# Mutating a minibinder against dihydrofolate reductase

The target is dihydrofolate reductase from a Bacteroidota bacterium.

Target sequence: MWKVIAAISAYDRGIGVGGHLPWHIPLELRLFRQETWGGVLVVGRRTWESLGRPLPGREVWVLSRQLRAPQPGVRFFSDKAALLQALQSEKRPVFFAGGAQIYEWALSLPQVTDLLLSWVYVHTKADVFFPPLSETMWRLHAVEFFGFCDSTPGFVWTRYKRISQ

Starting binder sequence: MDLKMYNDGVPEEFRDLFKDLGVDLDSPDEVEIDFDGNKVFVNGKEVDMTVDELYKKHPEFKKHFFQ

All structures and binding effects described here are predicted by computation, not measured.

## M1L

The first variant replaces binder Met1 with leucine, and predicted binding is stronger than for the starting design. Neither side chain makes a lasting target contact from this terminal loop. Elsewhere, binder Asp29 gains contacts with target Phe146 and Gly147, while binder Ile33 and Phe35 lose some packing, so any benefit appears indirect. M1L is kept, and this variant becomes the reference, the best design so far, on which new variants are built and judged.

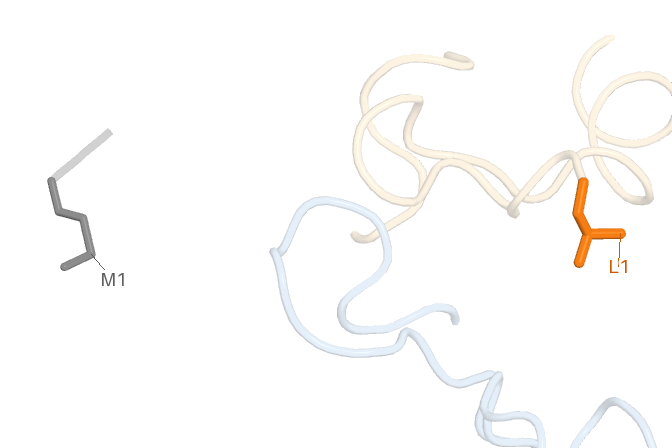
M1L, with the old side chain in gray and the new in orange; target residues, blue in close-ups, are too distant to be drawn here. In every panel, a dashed line is a polar contact in that particular model; the discussion ignores those that don't recur across predictions.

## L3I

Changing binder Leu3 to isoleucine leaves predicted affinity about the same. This loop position has no persistent contact with the target in either form, so moving the side chain's branch point probably matters little. The reference stands.

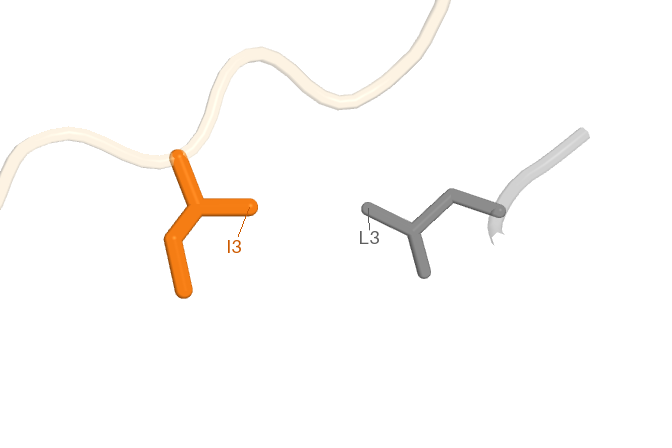
L3I, with no target residue near enough to be drawn.

## F65W

With tryptophan in place of Phe65, in the binder's third helix, predicted affinity decreases. Phenylalanine lies against target Trp119, Leu140, Val156 and Thr158, a largely nonpolar patch. Tryptophan keeps these partners and adds packing with target Tyr160, but binder Phe66 loses contact with target Arg139, and binder Gln67 loses its backbone hydrogen bond to target Leu133. The larger ring may fit only by displacing its neighbors. Phe65 is retained.

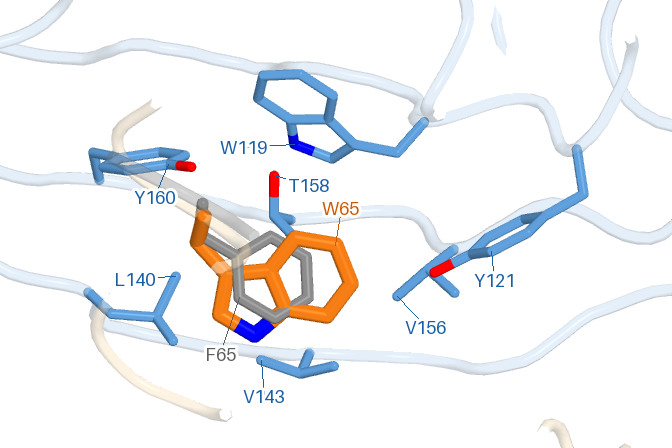
F65W among target residues including Trp119, Leu140, Val156, Thr158 and Tyr160.

## Y55F

Y55F removes a hydroxyl group in the binder's second helix, and the predicted effect is neutral. Both rings only graze target Leu140, which suggests that the hydroxyl adds little to the interface. The mutation is not kept.

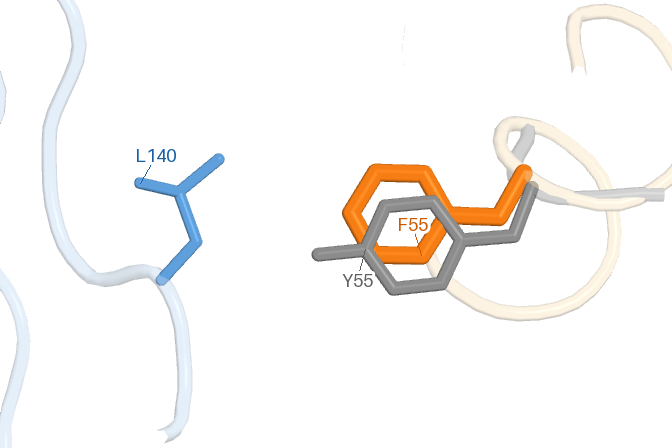
Y55F beside target Leu140.

## P11A/D34Y/H64G

For P11A/D34Y/H64G, predicted binding is weaker. In a binder loop, Ala11 gives up proline's packing with target Tyr121 and Phe148. In the third helix, Gly64 loses histidine's hydrogen bond and packing with the same tyrosine. Tyr34, on the binder's first strand, gains packing with target Ala142, and the binder shifts position. Lost contacts and a more flexible helix are plausible causes, though no single mutation can be blamed. All three are dropped.

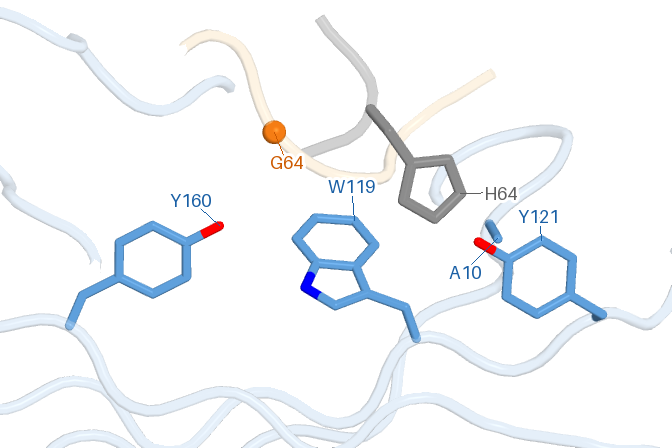
H64G with target Ala10, Trp119, Tyr121 and Tyr160.

## F35L

Leucine replaces Phe35 on the binder's first strand with little change in predicted affinity. It preserves both the packing against target Leu140 and His141 and the backbone pairing with His141. An aromatic ring therefore seems unnecessary here, although the reference keeps phenylalanine.

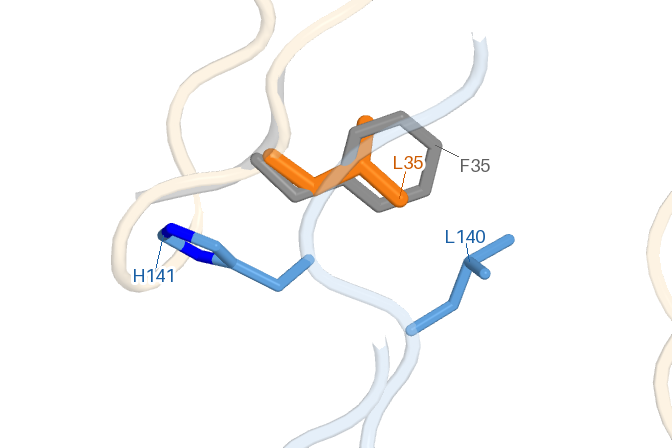
F35L beside target Leu140 and His141.

## F61A

Trimming binder Phe61 to alanine has a negative predicted effect. The ring reaches from the third helix to target Leu140, whereas alanine makes no lasting contact. Binder Pro28 and Asp29 also lose contacts with target Cys149. A large side chain probably helps cover the target's nonpolar leucine, and Phe61 stays.

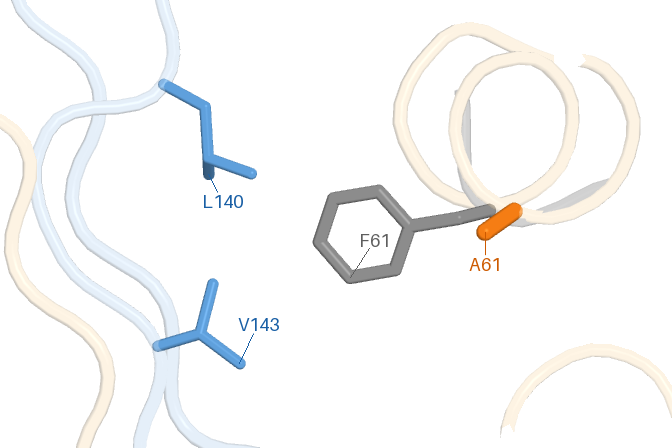
F61A with target Leu140 and Val143.

## Y6R/E13T/F66H

When Y6R, E13T and F66H are combined, predicted binding is far weaker. In the reference, binder Tyr6 rests against target Pro153 from a loop, and Glu13 in the first helix hydrogen-bonds to target Tyr121. Binder Phe66, in the third helix, contacts target Glu135, Trp138, Arg139 and Tyr160. The variant cannot be placed reliably on the target, so its contacts offer no explanation. It is discarded.

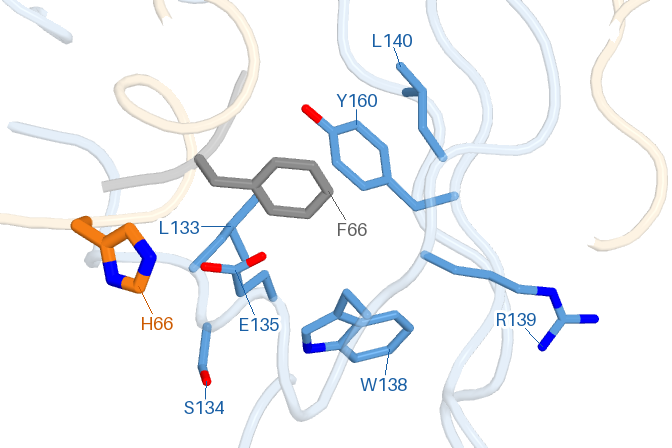
F66H overlaid on the reference pose, with target residues including Glu135, Trp138, Arg139 and Tyr160.

## G9A/Y55N/F66L

With G9A/Y55N/F66L, predicted affinity decreases sharply, and again no dependable binding arrangement emerges. In the reference, binder Gly9 and Tyr55 only brush target Phe148 and Leu140, respectively, whereas Phe66 is extensively packed. Losing that ring is a natural suspect, but changing a loop glycine or a helical tyrosine could also disturb the binder's fold. None is carried forward.

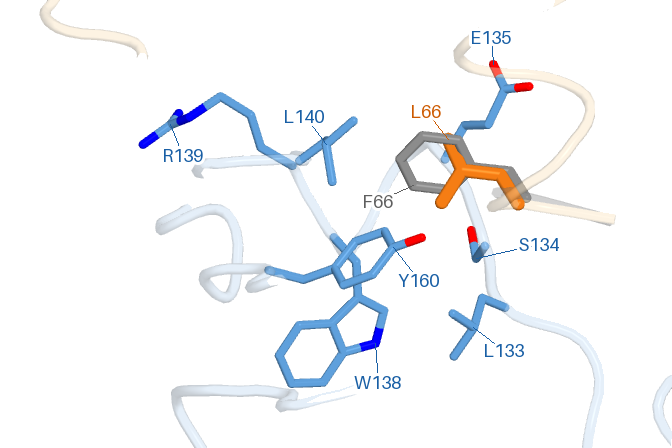
F66L with target Leu133 to Glu135, Trp138 to Leu140, and Tyr160.

## F66K

The single mutation F66K makes predicted binding much weaker. Lysine loses the ring's packing and only skims target Arg13 and Leu133, while binder His64 parts from target Tyr121. Although target Glu135 is nearby, no salt bridge to the new lysine appears. This variant isolates position 66 and suggests that its site favors a broad nonpolar face over a flexible, charged chain. Phe66 remains.

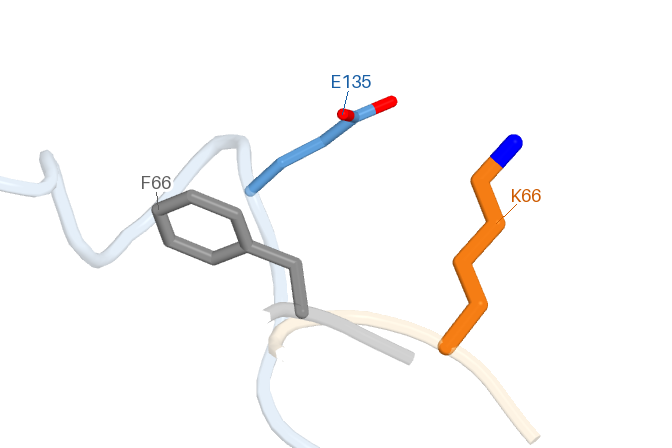
F66K and target Glu135, with the old binder overlaid on the new pose.

## Y6R/F66Y/Q67D

The predicted effect of Y6R/F66Y/Q67D is negative. Binder Tyr66 keeps much of the aromatic packing and adds hydrogen bonds to the backbone of target Trp138 and Leu140. However, binder Arg6 loses the contact with target Pro153, and the terminal Asp67 lacks glutamine's backbone pairing with target Leu133. The decline is milder than with F66K, consistent with a benefit from the six-membered ring, but the accompanying mutations prevent a clean comparison. The reference is unchanged.

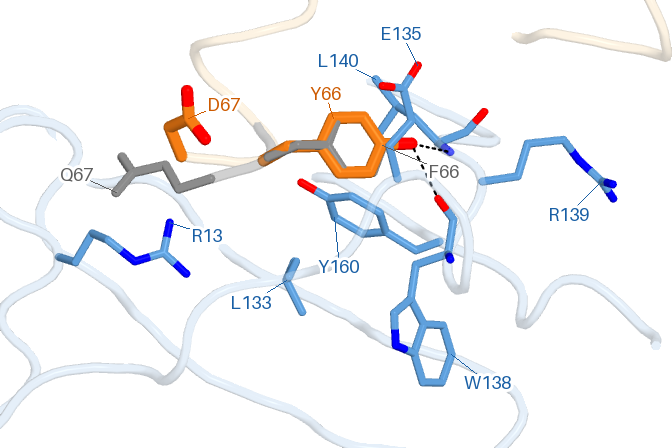
F66Y and Q67D with target residues including Arg13, Leu133, Trp138 and Leu140.

## I33M

Methionine in place of binder Ile33 leaves predicted binding essentially unchanged. Both residues pair with target Val143 through backbone atoms. Such a strand-to-strand hydrogen bond does not involve the side chain, which probably explains the tolerance. Ile33 is retained.

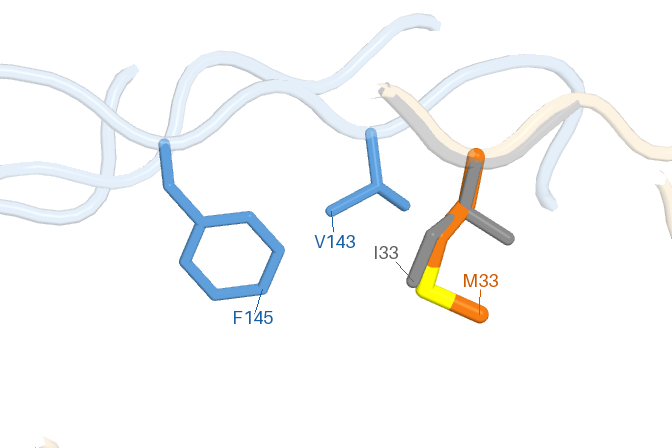
I33M beside target Val143 and Phe145.

## F18M/F61Y/F65A

Replacing three binder phenylalanines through F18M/F61Y/F65A greatly decreases predicted affinity. Met18, in the first helix, still meets target Phe145, and Tyr61 still meets target Leu140. Binder Ala65 touches target Trp119 and Tyr160 but no longer reaches Leu140, Val156 or Thr158. Backbone pairing also disappears at binder Val31 and Gln67. Uncovering the nonpolar patch is a likely contributor, though F65A is not tested alone. The variant is set aside.

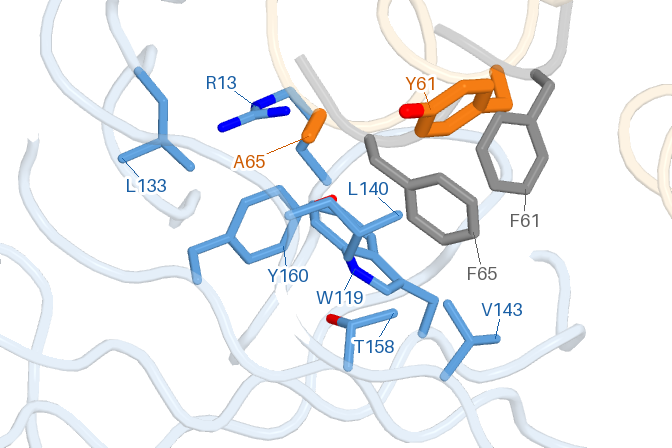
F65A and F61Y with target residues including Trp119, Leu140, Thr158 and Tyr160.

## Y6F/E32S/H64L

Together, Y6F, E32S and H64L have a neutral predicted effect. Binder Phe6 leaves target Pro153 and lightly touches Phe148 and Cys149. On the binder's first strand, Ser32 removes a negative charge beside target Glu144 but gives up most of the packing there. Binder Leu64 trades target Tyr121 for Ala10. Gains and losses may cancel, or each may be small. None is adopted.

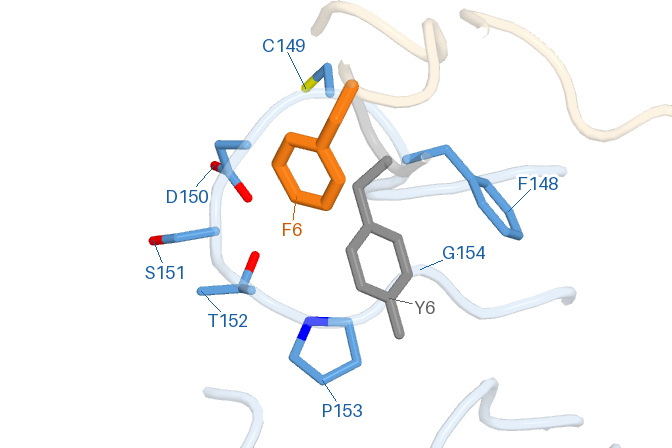
Y6F beside the target segment from Phe148 to Gly154.

## F35V

Valine at binder position 35 makes predicted binding far weaker. It keeps the packing and backbone pairing with target His141 but loses Leu140, and binder Pro28 and Asp29 lose contacts too. Leucine reaches target Leu140 and is tolerated, so the likely requirement is a nonpolar side chain long enough to span the gap. The reference keeps Phe35.

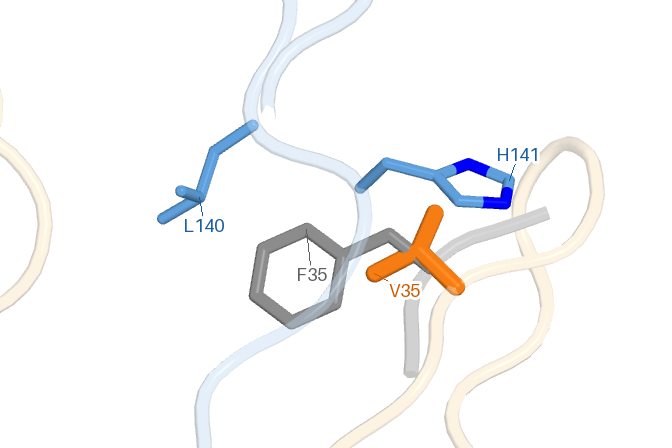
F35V beside target Leu140 and His141.

## E13D/V31A/F65Y

The combination E13D/V31A/F65Y has a strongly negative predicted effect. The shorter binder Asp13 loses the hydrogen bond to target Tyr121, and Ala31 loses both close packing and backbone pairing with target Phe145. Binder Tyr65 gains a hydrogen bond to target Tyr121 but leaves Leu140 and Thr158. A loosened strand and a hydroxyl in a nonpolar site could both contribute, and their shares cannot be separated. The reference stands.

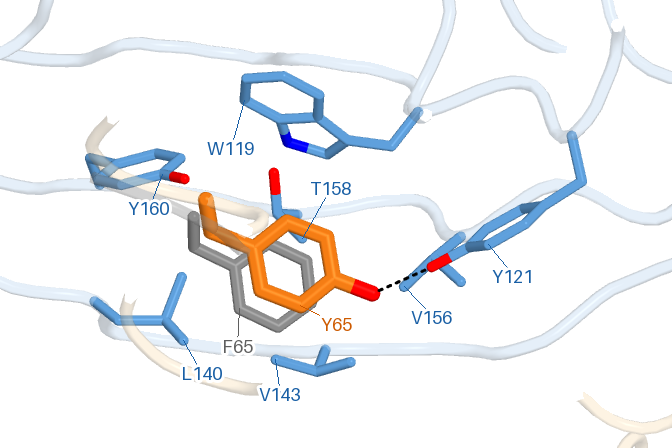
F65Y among target residues including Trp119, Tyr121, Leu140 and Val156.

## D34Q

Predicted affinity holds steady when binder Asp34 becomes glutamine. Either residue makes only glancing contact with target His141 and Ala142, so the charge at this strand position seems dispensable. The mutation is not carried forward.

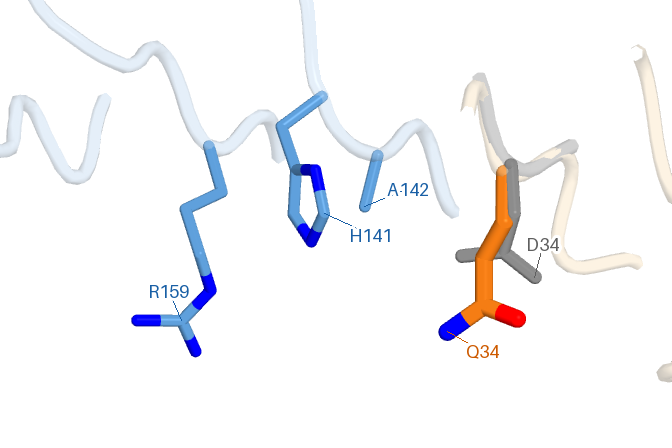
D34Q with target His141, Ala142 and Arg159.

## E13Q/E32T/D34V

With E13Q/E32T/D34V, which removes three acidic groups from the binder, predicted affinity increases. Thr32 keeps the packing against target Glu144 without placing a like charge beside it. Binder Gln13 loses the hydrogen bond to target Tyr121, and Val34 remains at the fringe of the interface.

Relief of repulsion is a reasonable explanation, and threonine preserves packing that serine largely loses in the neutral E32S combination. Still, no variant isolates E32T, so the gain belongs to the set. All three mutations join M1L in the new reference.

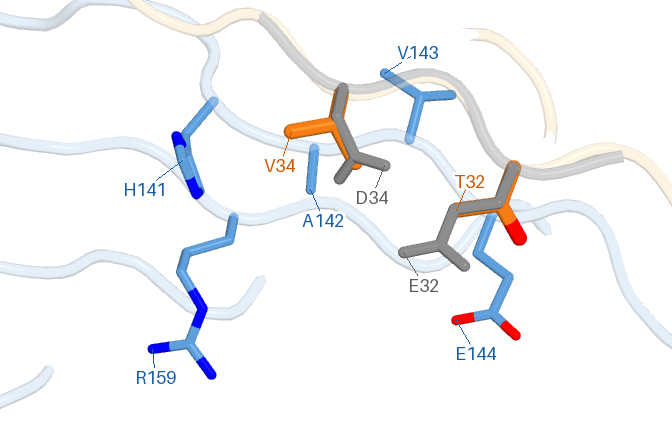
E32T and D34V with target His141 to Glu144 and Arg159.

## D2T/Y6H/T32E

Adding D2T/Y6H/T32E to the new reference makes predicted binding weaker. The binder shifts, and the restored Glu32 has no lasting target contact. Binder position 2, previously free, now pairs its backbone with target His141 and Val143, the partners of the first strand in the reference. Binder His6 hydrogen-bonds to target Glu144 and meets Phe146, while binder Asp29 loses its hold on target Phe146 to Phe148. Renewed charge repulsion may encourage the rearrangement, but so may the two loop mutations. The variant is dropped.

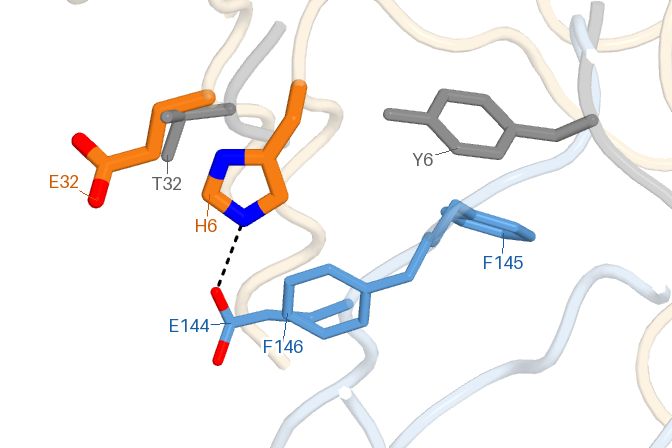
Y6H and T32E with target Glu144, Phe145 and Phe146, the old binder overlaid on the new pose.

## The final design and what the target favors

The best design is M1L/E13Q/E32T/D34V. Its predicted binding is much stronger than that of the starting binder, and its interface is modelled with confidence.

Final binder sequence: LDLKMYNDGVPEQFRDLFKDLGVDLDSPDEVTIVFDGNKVFVNGKEVDMTVDELYKKHPEFKKHFFQ

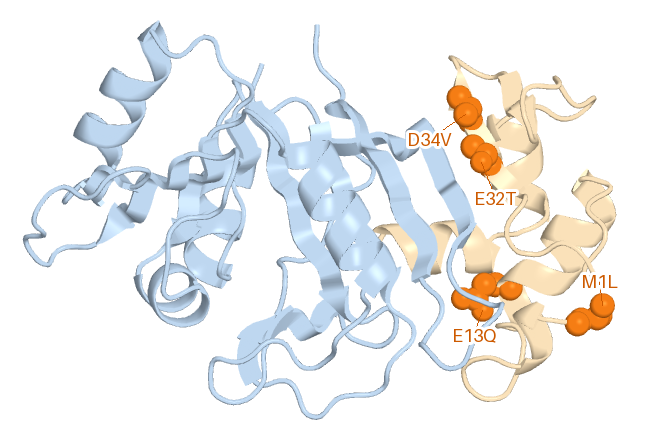
The final complex, with the target in pale blue, the binder in pale orange and the side chains that differ from the start as orange spheres.

The predictions favor a binder that pairs a strand with the target and lays nonpolar side chains alongside it. Binder Val31, Ile33 and Phe35 form backbone hydrogen bonds with target Phe145, Val143 and His141, respectively. Position 33 accepts methionine, while position 35 appears to need the reach of phenylalanine or leucine. In support, binder Phe14 and Phe18 cover target Phe145, and binder Asp29 holds the adjoining target loop. Opposite target Glu144, the favored design has an uncharged threonine at position 32, although that evidence comes from combined mutations.

In the binder's third helix, the predictions favor phenylalanine at three positions: 61 against target Leu140, 65 on the patch around target Trp119 and Val156, and 66 beside target Trp138 and Tyr160. They argue against shortening position 35 to valine or 61 to alanine, enlarging 65 to tryptophan, or placing a charged lysine at 66.